Student: The target is a plasmid stabilization system protein from the Microgenomates group: MRITPSTQFDEDLENLSKKDNILLKRVIKTLSLLGENPRHPSLRLHKLIVEGVHSVSVTMKVRIIFRIRNNEAILLRIGNHDEVY

The starting design is an 81-residue minibinder: MSLATLITNFVNPFTGGGGYHLNLDFLDGLDDEDEDAGMTQYEKLSKLIKKQTEKRLEEIKDKPKYEKMIKAAEKFLKQLQ

Backbone model:
Amino acid sequence: MRITPSTQFDEDLENLSKKDNILLKRVIKTLSLLGENPRHPSLRLHKLIVEGVHSVSVTMKVRIIFRIRNNEAILLRIGNHDEVY
Amino acid sequence: MSLATLITNFVNPFTGGGGYHLNLDFLDGLDDEDEDAGMTQYEKLSKLIKKQTEKRLEEIKDKPKYEKMIKAAEKFLKQLQ
């Protein structure tokens, strides 16, 4: 599945991963898994109320919010669970 | 190129299965400080991603099965110039 970031996701990621190489490595691993198999159990995929919008886990606290259409994942947000919901 | 675009352009050429498994152990190089003093997090990642993409391209370049993957990786490397 092809993955495309939004401007908002890019801003979220830069802010969140600043001086945090552990989180940055986790994000890259999560996006690699998402591209291969969005149903991989470690992703903890959740369908959200908005049609076509889902979340996956990066860490216990950090999730990625994305929209799926036409076999493409458009990355919308990344952040701590309490901040992106 | 933004950080998110760097990452997705790295991941996208090698996604979609076809039997190729992405190895991400090279990311441990983000924690090496002895070679990369004075480099930003983005510069370190970009250097590691470029090197890893070149390595993967060398592994598959002569295999017709991976033609689309080869072309995508070559395009990405040109963008990293």

How does it sit on the target?

Tutor: The structures and outcomes here all come from computation, not from measurement. In the binder's first helix, Leu3, Ala4, Ile7, Thr8, Val11 and Asn12 lie across the target's opening strand and neighbouring helices. The binder's second helix brings Leu27, Asp28, Leu30 and Asp31 around target Lys25, and its third contributes Gln41 and Leu45. Each variant is compared with the template, meaning the best design so far.

Student: Does the binder edit Ser2Thr damage the interface?

Tutor: No, binding is predicted to hold. Binder Ser2, just before the first helix, hydrogen bonds to target Asp10. Threonine keeps the hydroxyl and the bond, and adds some packing against Asp10 with no evident benefit. The template keeps serine.

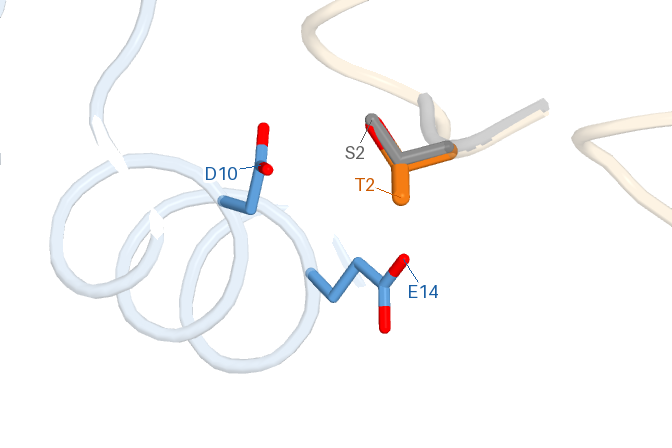
Ser2Thr beside target Asp10 and Glu14, with the old side chain gray, the new one orange and target residues blue. These views use one predicted model apiece and draw its polar contacts as dashes; the description keeps to bonds found in a majority of the models.

Student: Does the Leu30Ile variant lose or gain affinity?

Tutor: Neither, by prediction. Binder Leu30 rests against target Asn21 and Lys25, and its backbone hydrogen bonds to Asn21. Isoleucine loses that bond but touches both residues, so the bond seems dispensable. Leucine stays.

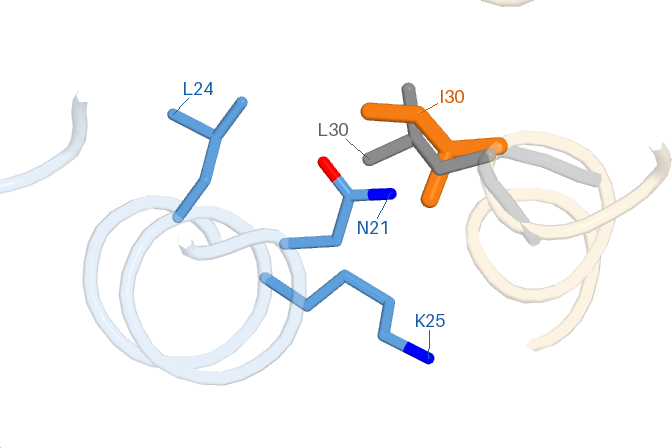
Leu30Ile with target Asn21, Leu24 and Lys25.

Student: In which direction does Thr5Ile push binding?

Tutor: Upward, in the prediction, and this variant becomes the template. Either side chain only grazes target Pro5 from the first helix. Elsewhere, binder Leu22 now meets target Ser32, and binder Leu24 meets target Ile28. A subtle repositioning may help, but the contacts at the edited position don't explain the gain.

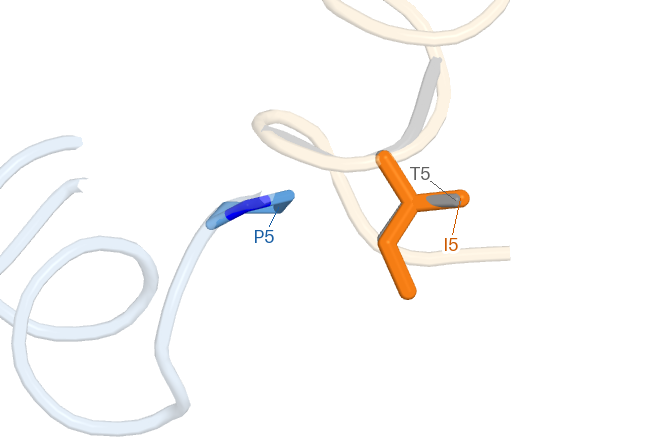
Thr5Ile next to target Pro5.

Student: Is Ser46Arg an improvement over that template?

Tutor: No, its computed binding is on par. Neither serine nor arginine makes lasting contact with the target from this spot in the third helix. Binder Leu22 slips off target Ser32 at no apparent cost. The edit is not kept.

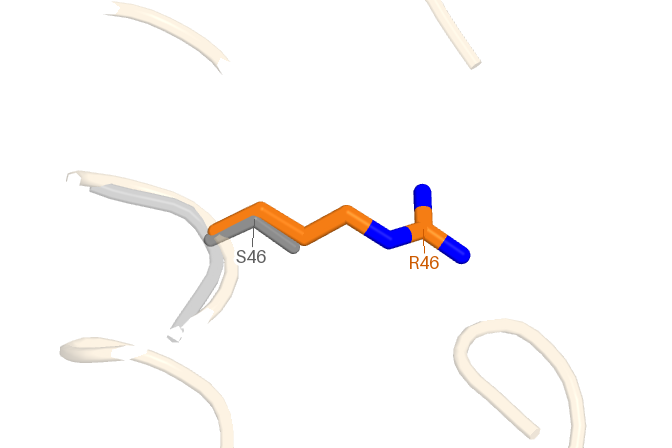
Ser46Arg, with no target residue near enough to draw.

Student: How would you characterise the effect of Asp31Lys?

Tutor: Very unfavourable: predicted binding falls sharply. In the template, binder Asp31 forms a salt bridge with target Lys25 and a hydrogen bond with Asn21. Lysine is left with a backbone bond to Asn21. Its neighbours gain some contacts, while binder Gly16 and Gly19 lose backbone bonds to target Glu36. The likely cause is that an attraction to Lys25 has become a repulsion. Aspartate stays.

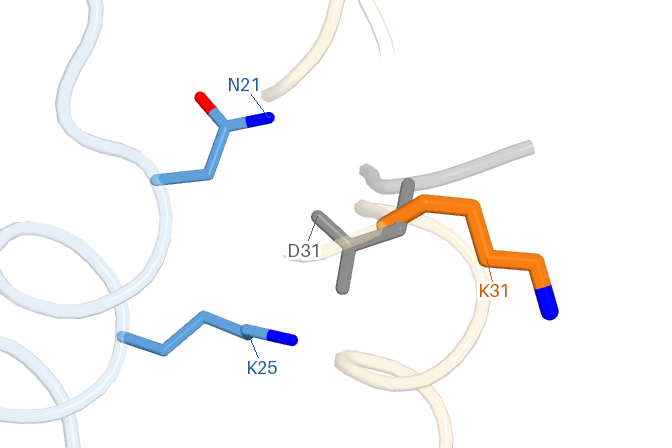
Asp31Lys with target Asn21 and Lys25.

Student: Does Gln41Glu weaken or strengthen the binder's grip?

Tutor: It is predicted to weaken it greatly. Binder Gln41 hydrogen bonds to target Asn21 and the backbone of Ser17, and lies against target Leu24. Glutamate merely brushes Asn21, and a new contact between binder Phe10 and target Ile28 doesn't compensate. Glutamine's amide can donate hydrogen bonds, whereas a charged carboxylate only accepts them, which probably explains why such a similar shape fits so poorly. Glutamine stays.

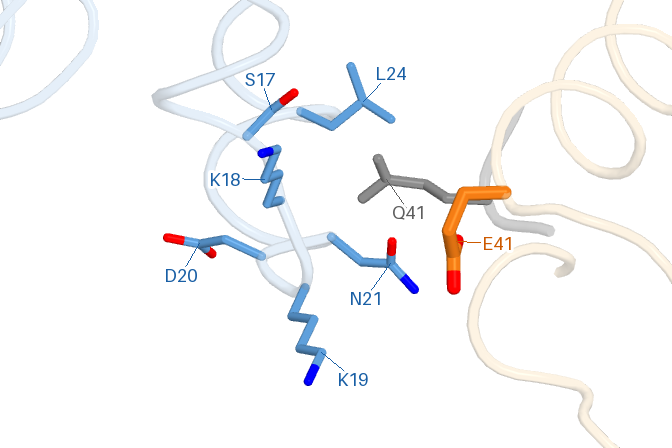
Gln41Glu with target Ser17, Lys18, Lys19, Asp20, Asn21 and Leu24.

Student: Does Leu27Pro harm the interface?

Tutor: Yes, modelled binding suffers. Binder Leu27 lies against target Lys25 and Ile28, while proline offers only a backbone hydrogen bond to Lys25. The binder's first helix also shifts, gaining contacts with target Val27, Ile28 and Leu31 but losing some with Ile3, Asp10 and Leu13. Lost nonpolar packing and proline's strain on the second helix could both contribute. The edit is dropped.

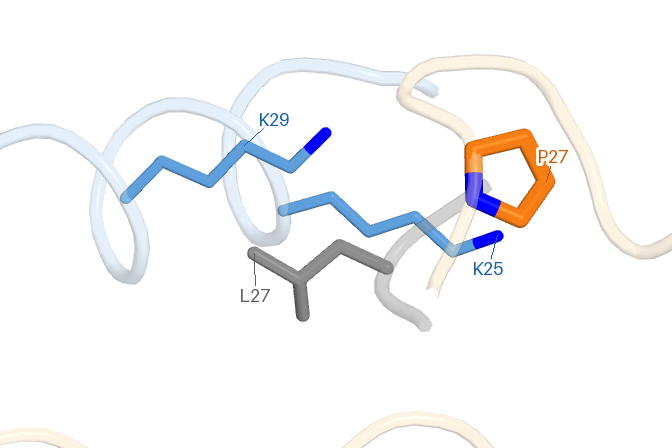
Leu27Pro near target Lys25 and Lys29, with the old binder laid onto the new pose.

Student: Is affinity lost or gained with Leu30Asn?

Tutor: Predicted affinity is about the same. Asparagine gives up leucine's contacts with target Asn21 and only skims Lys25. The binder's first helix trades contacts with target Ile3, Asp10 and Leu13 for others with Glu14, Ile28 and Leu31. Apparently this position need not be hydrophobic. The template is unchanged.

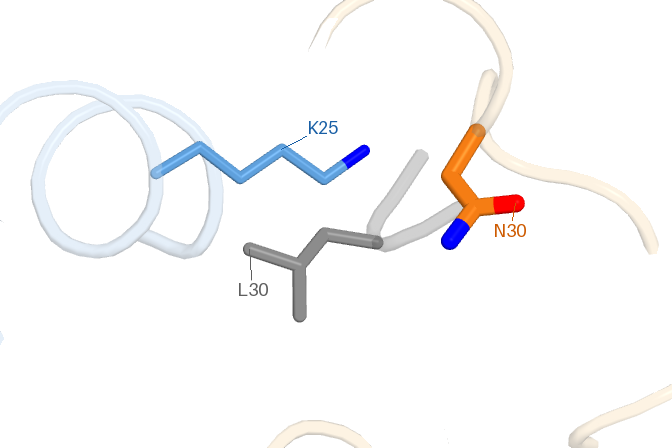
Leu30Asn near target Lys25, with the old binder overlaid on the new pose.

Student: Which way does Arg56Ile move binding?

Tutor: Predicted binding goes up, and this becomes the template, carrying Thr5Ile along. Neither residue has a stable contact with the target from this part of the third helix. Binder Thr15 gains target Ser32, while binder Leu22 leaves it, and the glycine bonds to target Glu36 disappear. The effect may act through the binder's own fold; the contacts don't account for it.

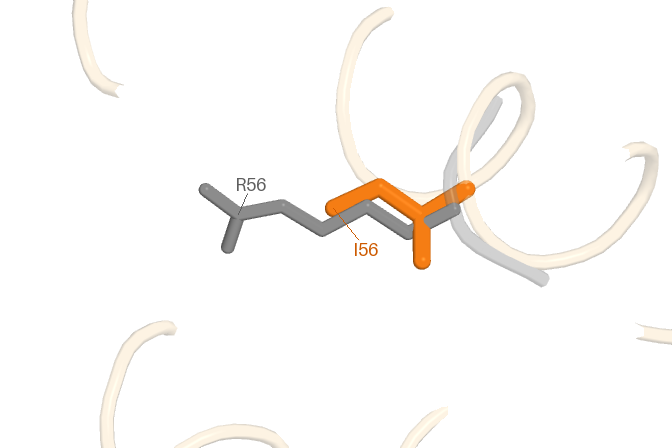
Arg56Ile, with no target residue close enough to show.

Student: Does the reversion Ile5Thr improve on the new template?

Tutor: No, it is predicted to be level. Threonine grazes target Pro5 just as isoleucine does. So the earlier advantage of isoleucine doesn't show with binder Ile56 present, a reminder that an edit's effect can depend on its background. The template retains Ile5.

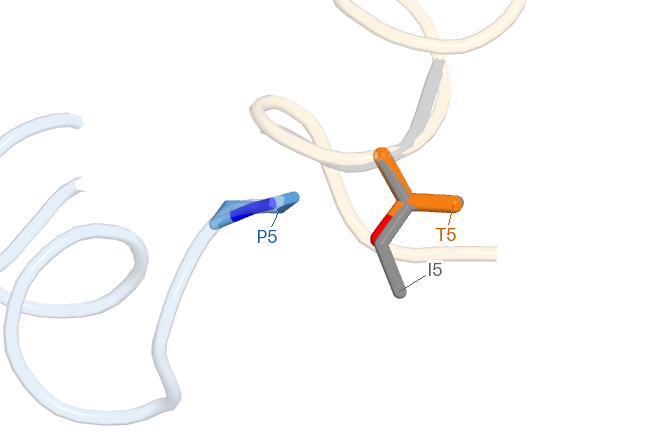
Ile5Thr beside target Pro5.

Student: What is the effect of Ser46Arg on this template?

Tutor: Neutral: computed binding is unaltered. Once again neither side chain settles against the target, so the added positive charge seems to find no partner there. Serine stays.

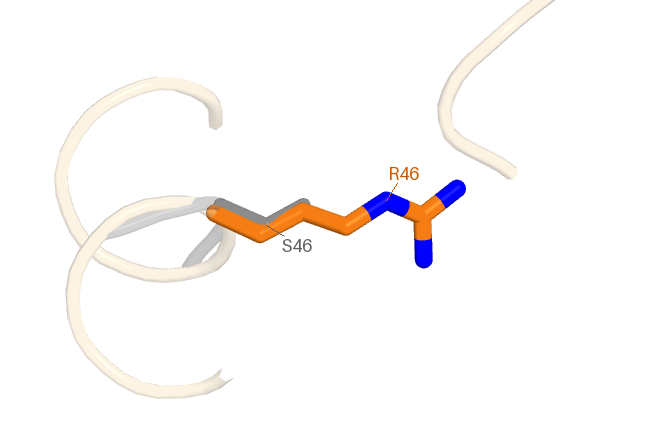
Ser46Arg in the Ile56 template, with no target residue within drawing range.

Student: Does Ile5Val loosen or tighten the grip?

Tutor: The modelled grip is essentially unchanged. Valine, one carbon smaller, makes the same glancing contact with target Pro5. All three branched side chains serve equally here, as one might expect at the rim of an interface. Isoleucine stays.

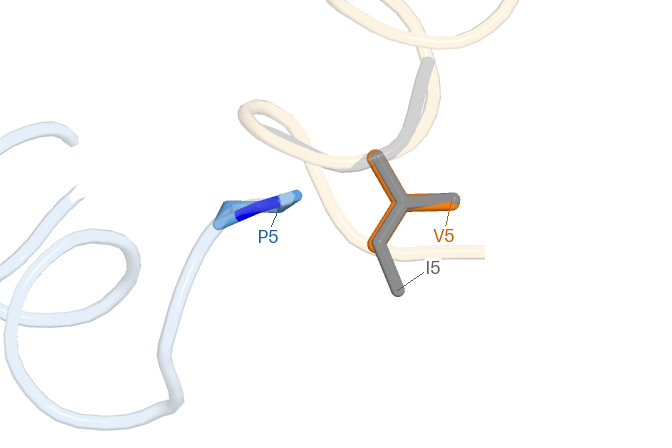
Ile5Val beside target Pro5.

Student: Does Val11Asp damage the interface?

Tutor: Yes, predicted binding suffers badly. Binder Val11, in the first helix, sits against target Ser32, and aspartate finds no lasting contact. Binder Thr15 also loses target Ser32 and Gly35, and binder Leu24 loses target Ile28, though binder Ile7 picks up target Leu31. A carboxylate is costly to pull out of water without a partner, so it plausibly pushes this patch apart. Valine stays.

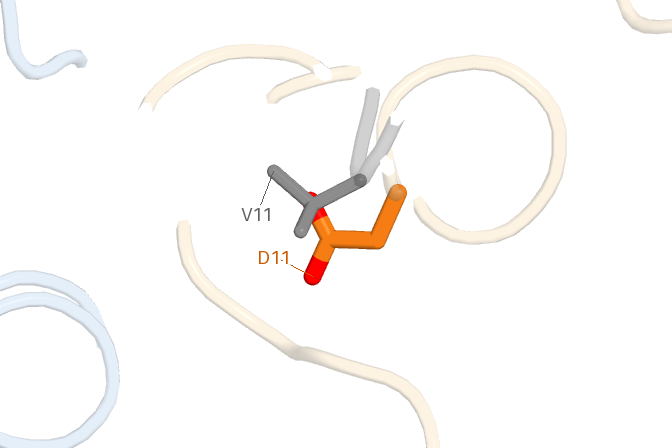
Val11Asp, with the old binder laid onto the new pose and no target residue near enough to draw.

Student: Does the Asp28Leu variant lose or gain affinity?

Tutor: No gain or loss is predicted. Binder Asp28 forms a salt bridge with target Lys25, which leucine hardly touches. This bridge seems expendable, perhaps because binder Asp31 can still pair with the same lysine. The edit is not carried forward.

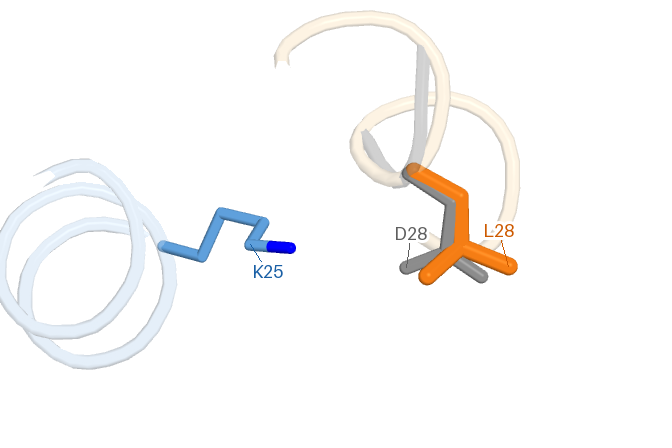
Asp28Leu with target Lys25.

Student: In which direction does Asp28Glu push binding?

Tutor: Nowhere; the prediction stays put. Glutamate is one carbon longer and preserves the salt bridge with target Lys25. Keeping the charge and removing it give much the same result, so the position looks permissive. Aspartate remains.

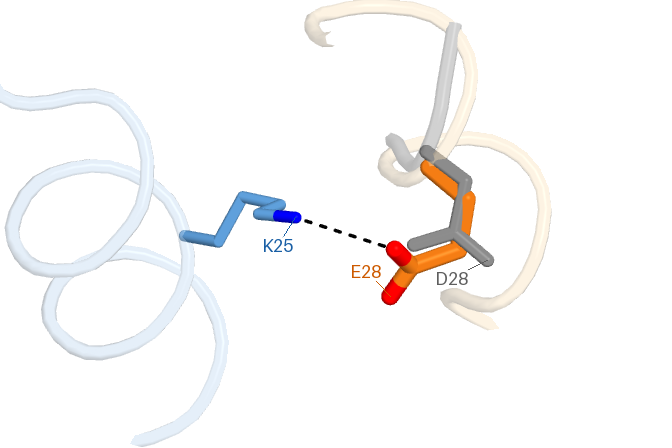
Asp28Glu with target Lys25.

Student: Is Leu30Tyr an improvement over the template?

Tutor: No, it is a large step backward in predicted binding. Tyrosine lies against target Leu24 and Lys25 but loses leucine's packing and backbone bond with Asn21. Binder Asp28 loses its salt bridge, and binder Leu3 and Ala4 lose their respective contact with target Leu13 and bond to Asp10. Other variants tolerate those losses, so they are an incomplete explanation. The ring may simply be too bulky for this spot. Leucine stays.

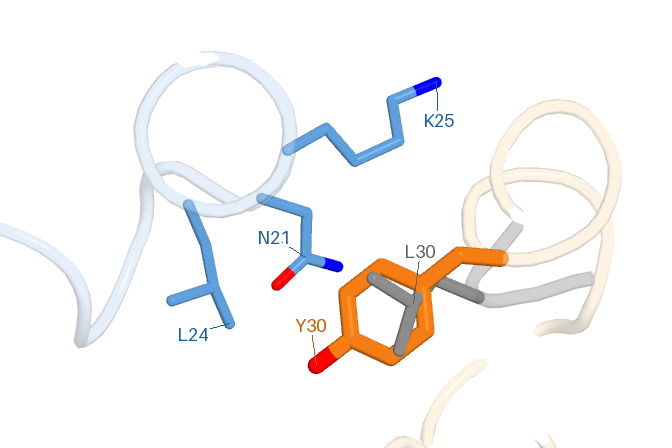
Leu30Tyr with target Asn21, Leu24 and Lys25.

Student: How would you describe the effect of Leu45Ile?

Tutor: Neutral, as modelled. Binder Leu45, in the third helix, touches target Ile28, and isoleucine reaches both Ile28 and target Leu24. Binder Leu30 meanwhile moves from target Lys25 to Leu24. Either isomer seems to cover this nonpolar surface adequately, and the template keeps leucine.

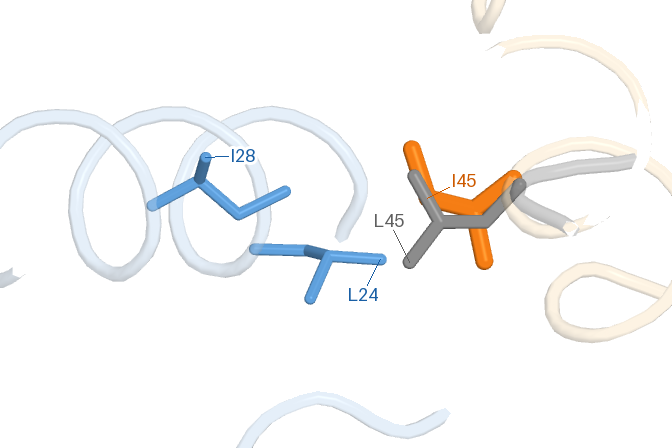
Leu45Ile with target Leu24 and Ile28.

Student: Does Leu30Glu weaken or strengthen the grip?

Tutor: The predicted grip is far weaker. Glutamate loses leucine's hold on target Asn21 and Lys25 and makes no steady contact instead. The losses at binder Leu3, Ala4 and Asp28 seen with tyrosine recur, despite new contacts from binder Thr15 and Leu27. Since neutral asparagine is tolerated, charge is a reasonable suspect: another acid beside binder Asp28 and Asp31 may unsettle the second helix. The edit is dropped.

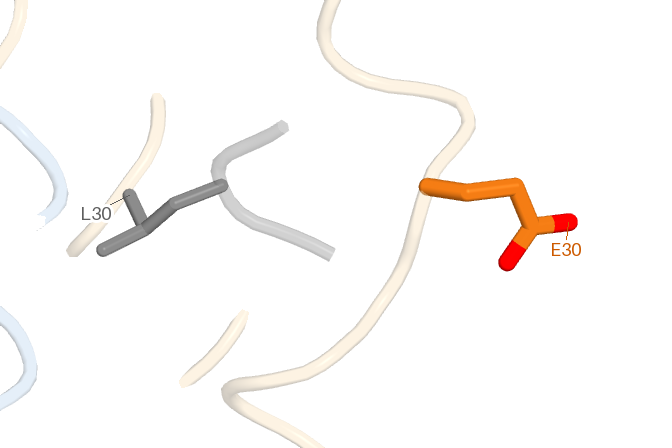
Leu30Glu, with the old binder overlaid on the new pose and no target residue close enough to show.

Student: Which design comes out best overall?

Tutor: The template carrying Thr5Ile and Arg56Ile. It is predicted to bind better than the start, with a confidently modelled interface, though neither edit adds a direct contact of its own. Its sequence is: MSLAILITNFVNPFTGGGGYHLNLDFLDGLDDEDEDAGMTQYEKLSKLIKKQTEKILEEIKDKPKYEKMIKAAEKFLKQLQ

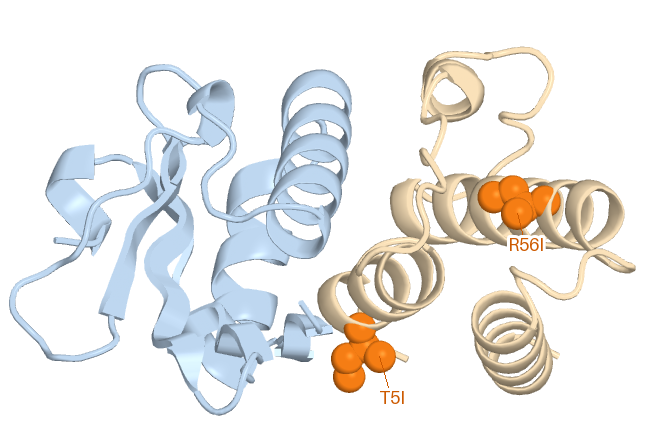
The whole final complex, with the target pale blue, the binder pale orange and the side chains that differ from the start as orange spheres.

Student: What does this target want from a binder?

Tutor: The predictions favor nonpolar packing combined with a few well-matched polar groups. On the binder, they favor valine at 11 against target Ser32, leucine at 27 against target Lys25 and Ile28, and leucine or isoleucine at 45 over target Ile28. They also favor an amide at 41 for target Ser17 and Asn21, and an acid at 31 for target Lys25. Binder position 30 accepts a medium-sized, uncharged side chain: leucine, isoleucine or asparagine. Binder Leu3, Ala4, Ile7, Thr8 and Asn12 supply much of the remaining contact, though no variant tests them directly.

Binder positions 2, 5, 28 and 46 tolerate the alternatives tried, and isoleucine is preferred to arginine at 56 for reasons that remain unclear. The predictions argue against an acid at binder position 11, 30 or 41, lysine at 31, a bulky ring at 30 and proline at 27.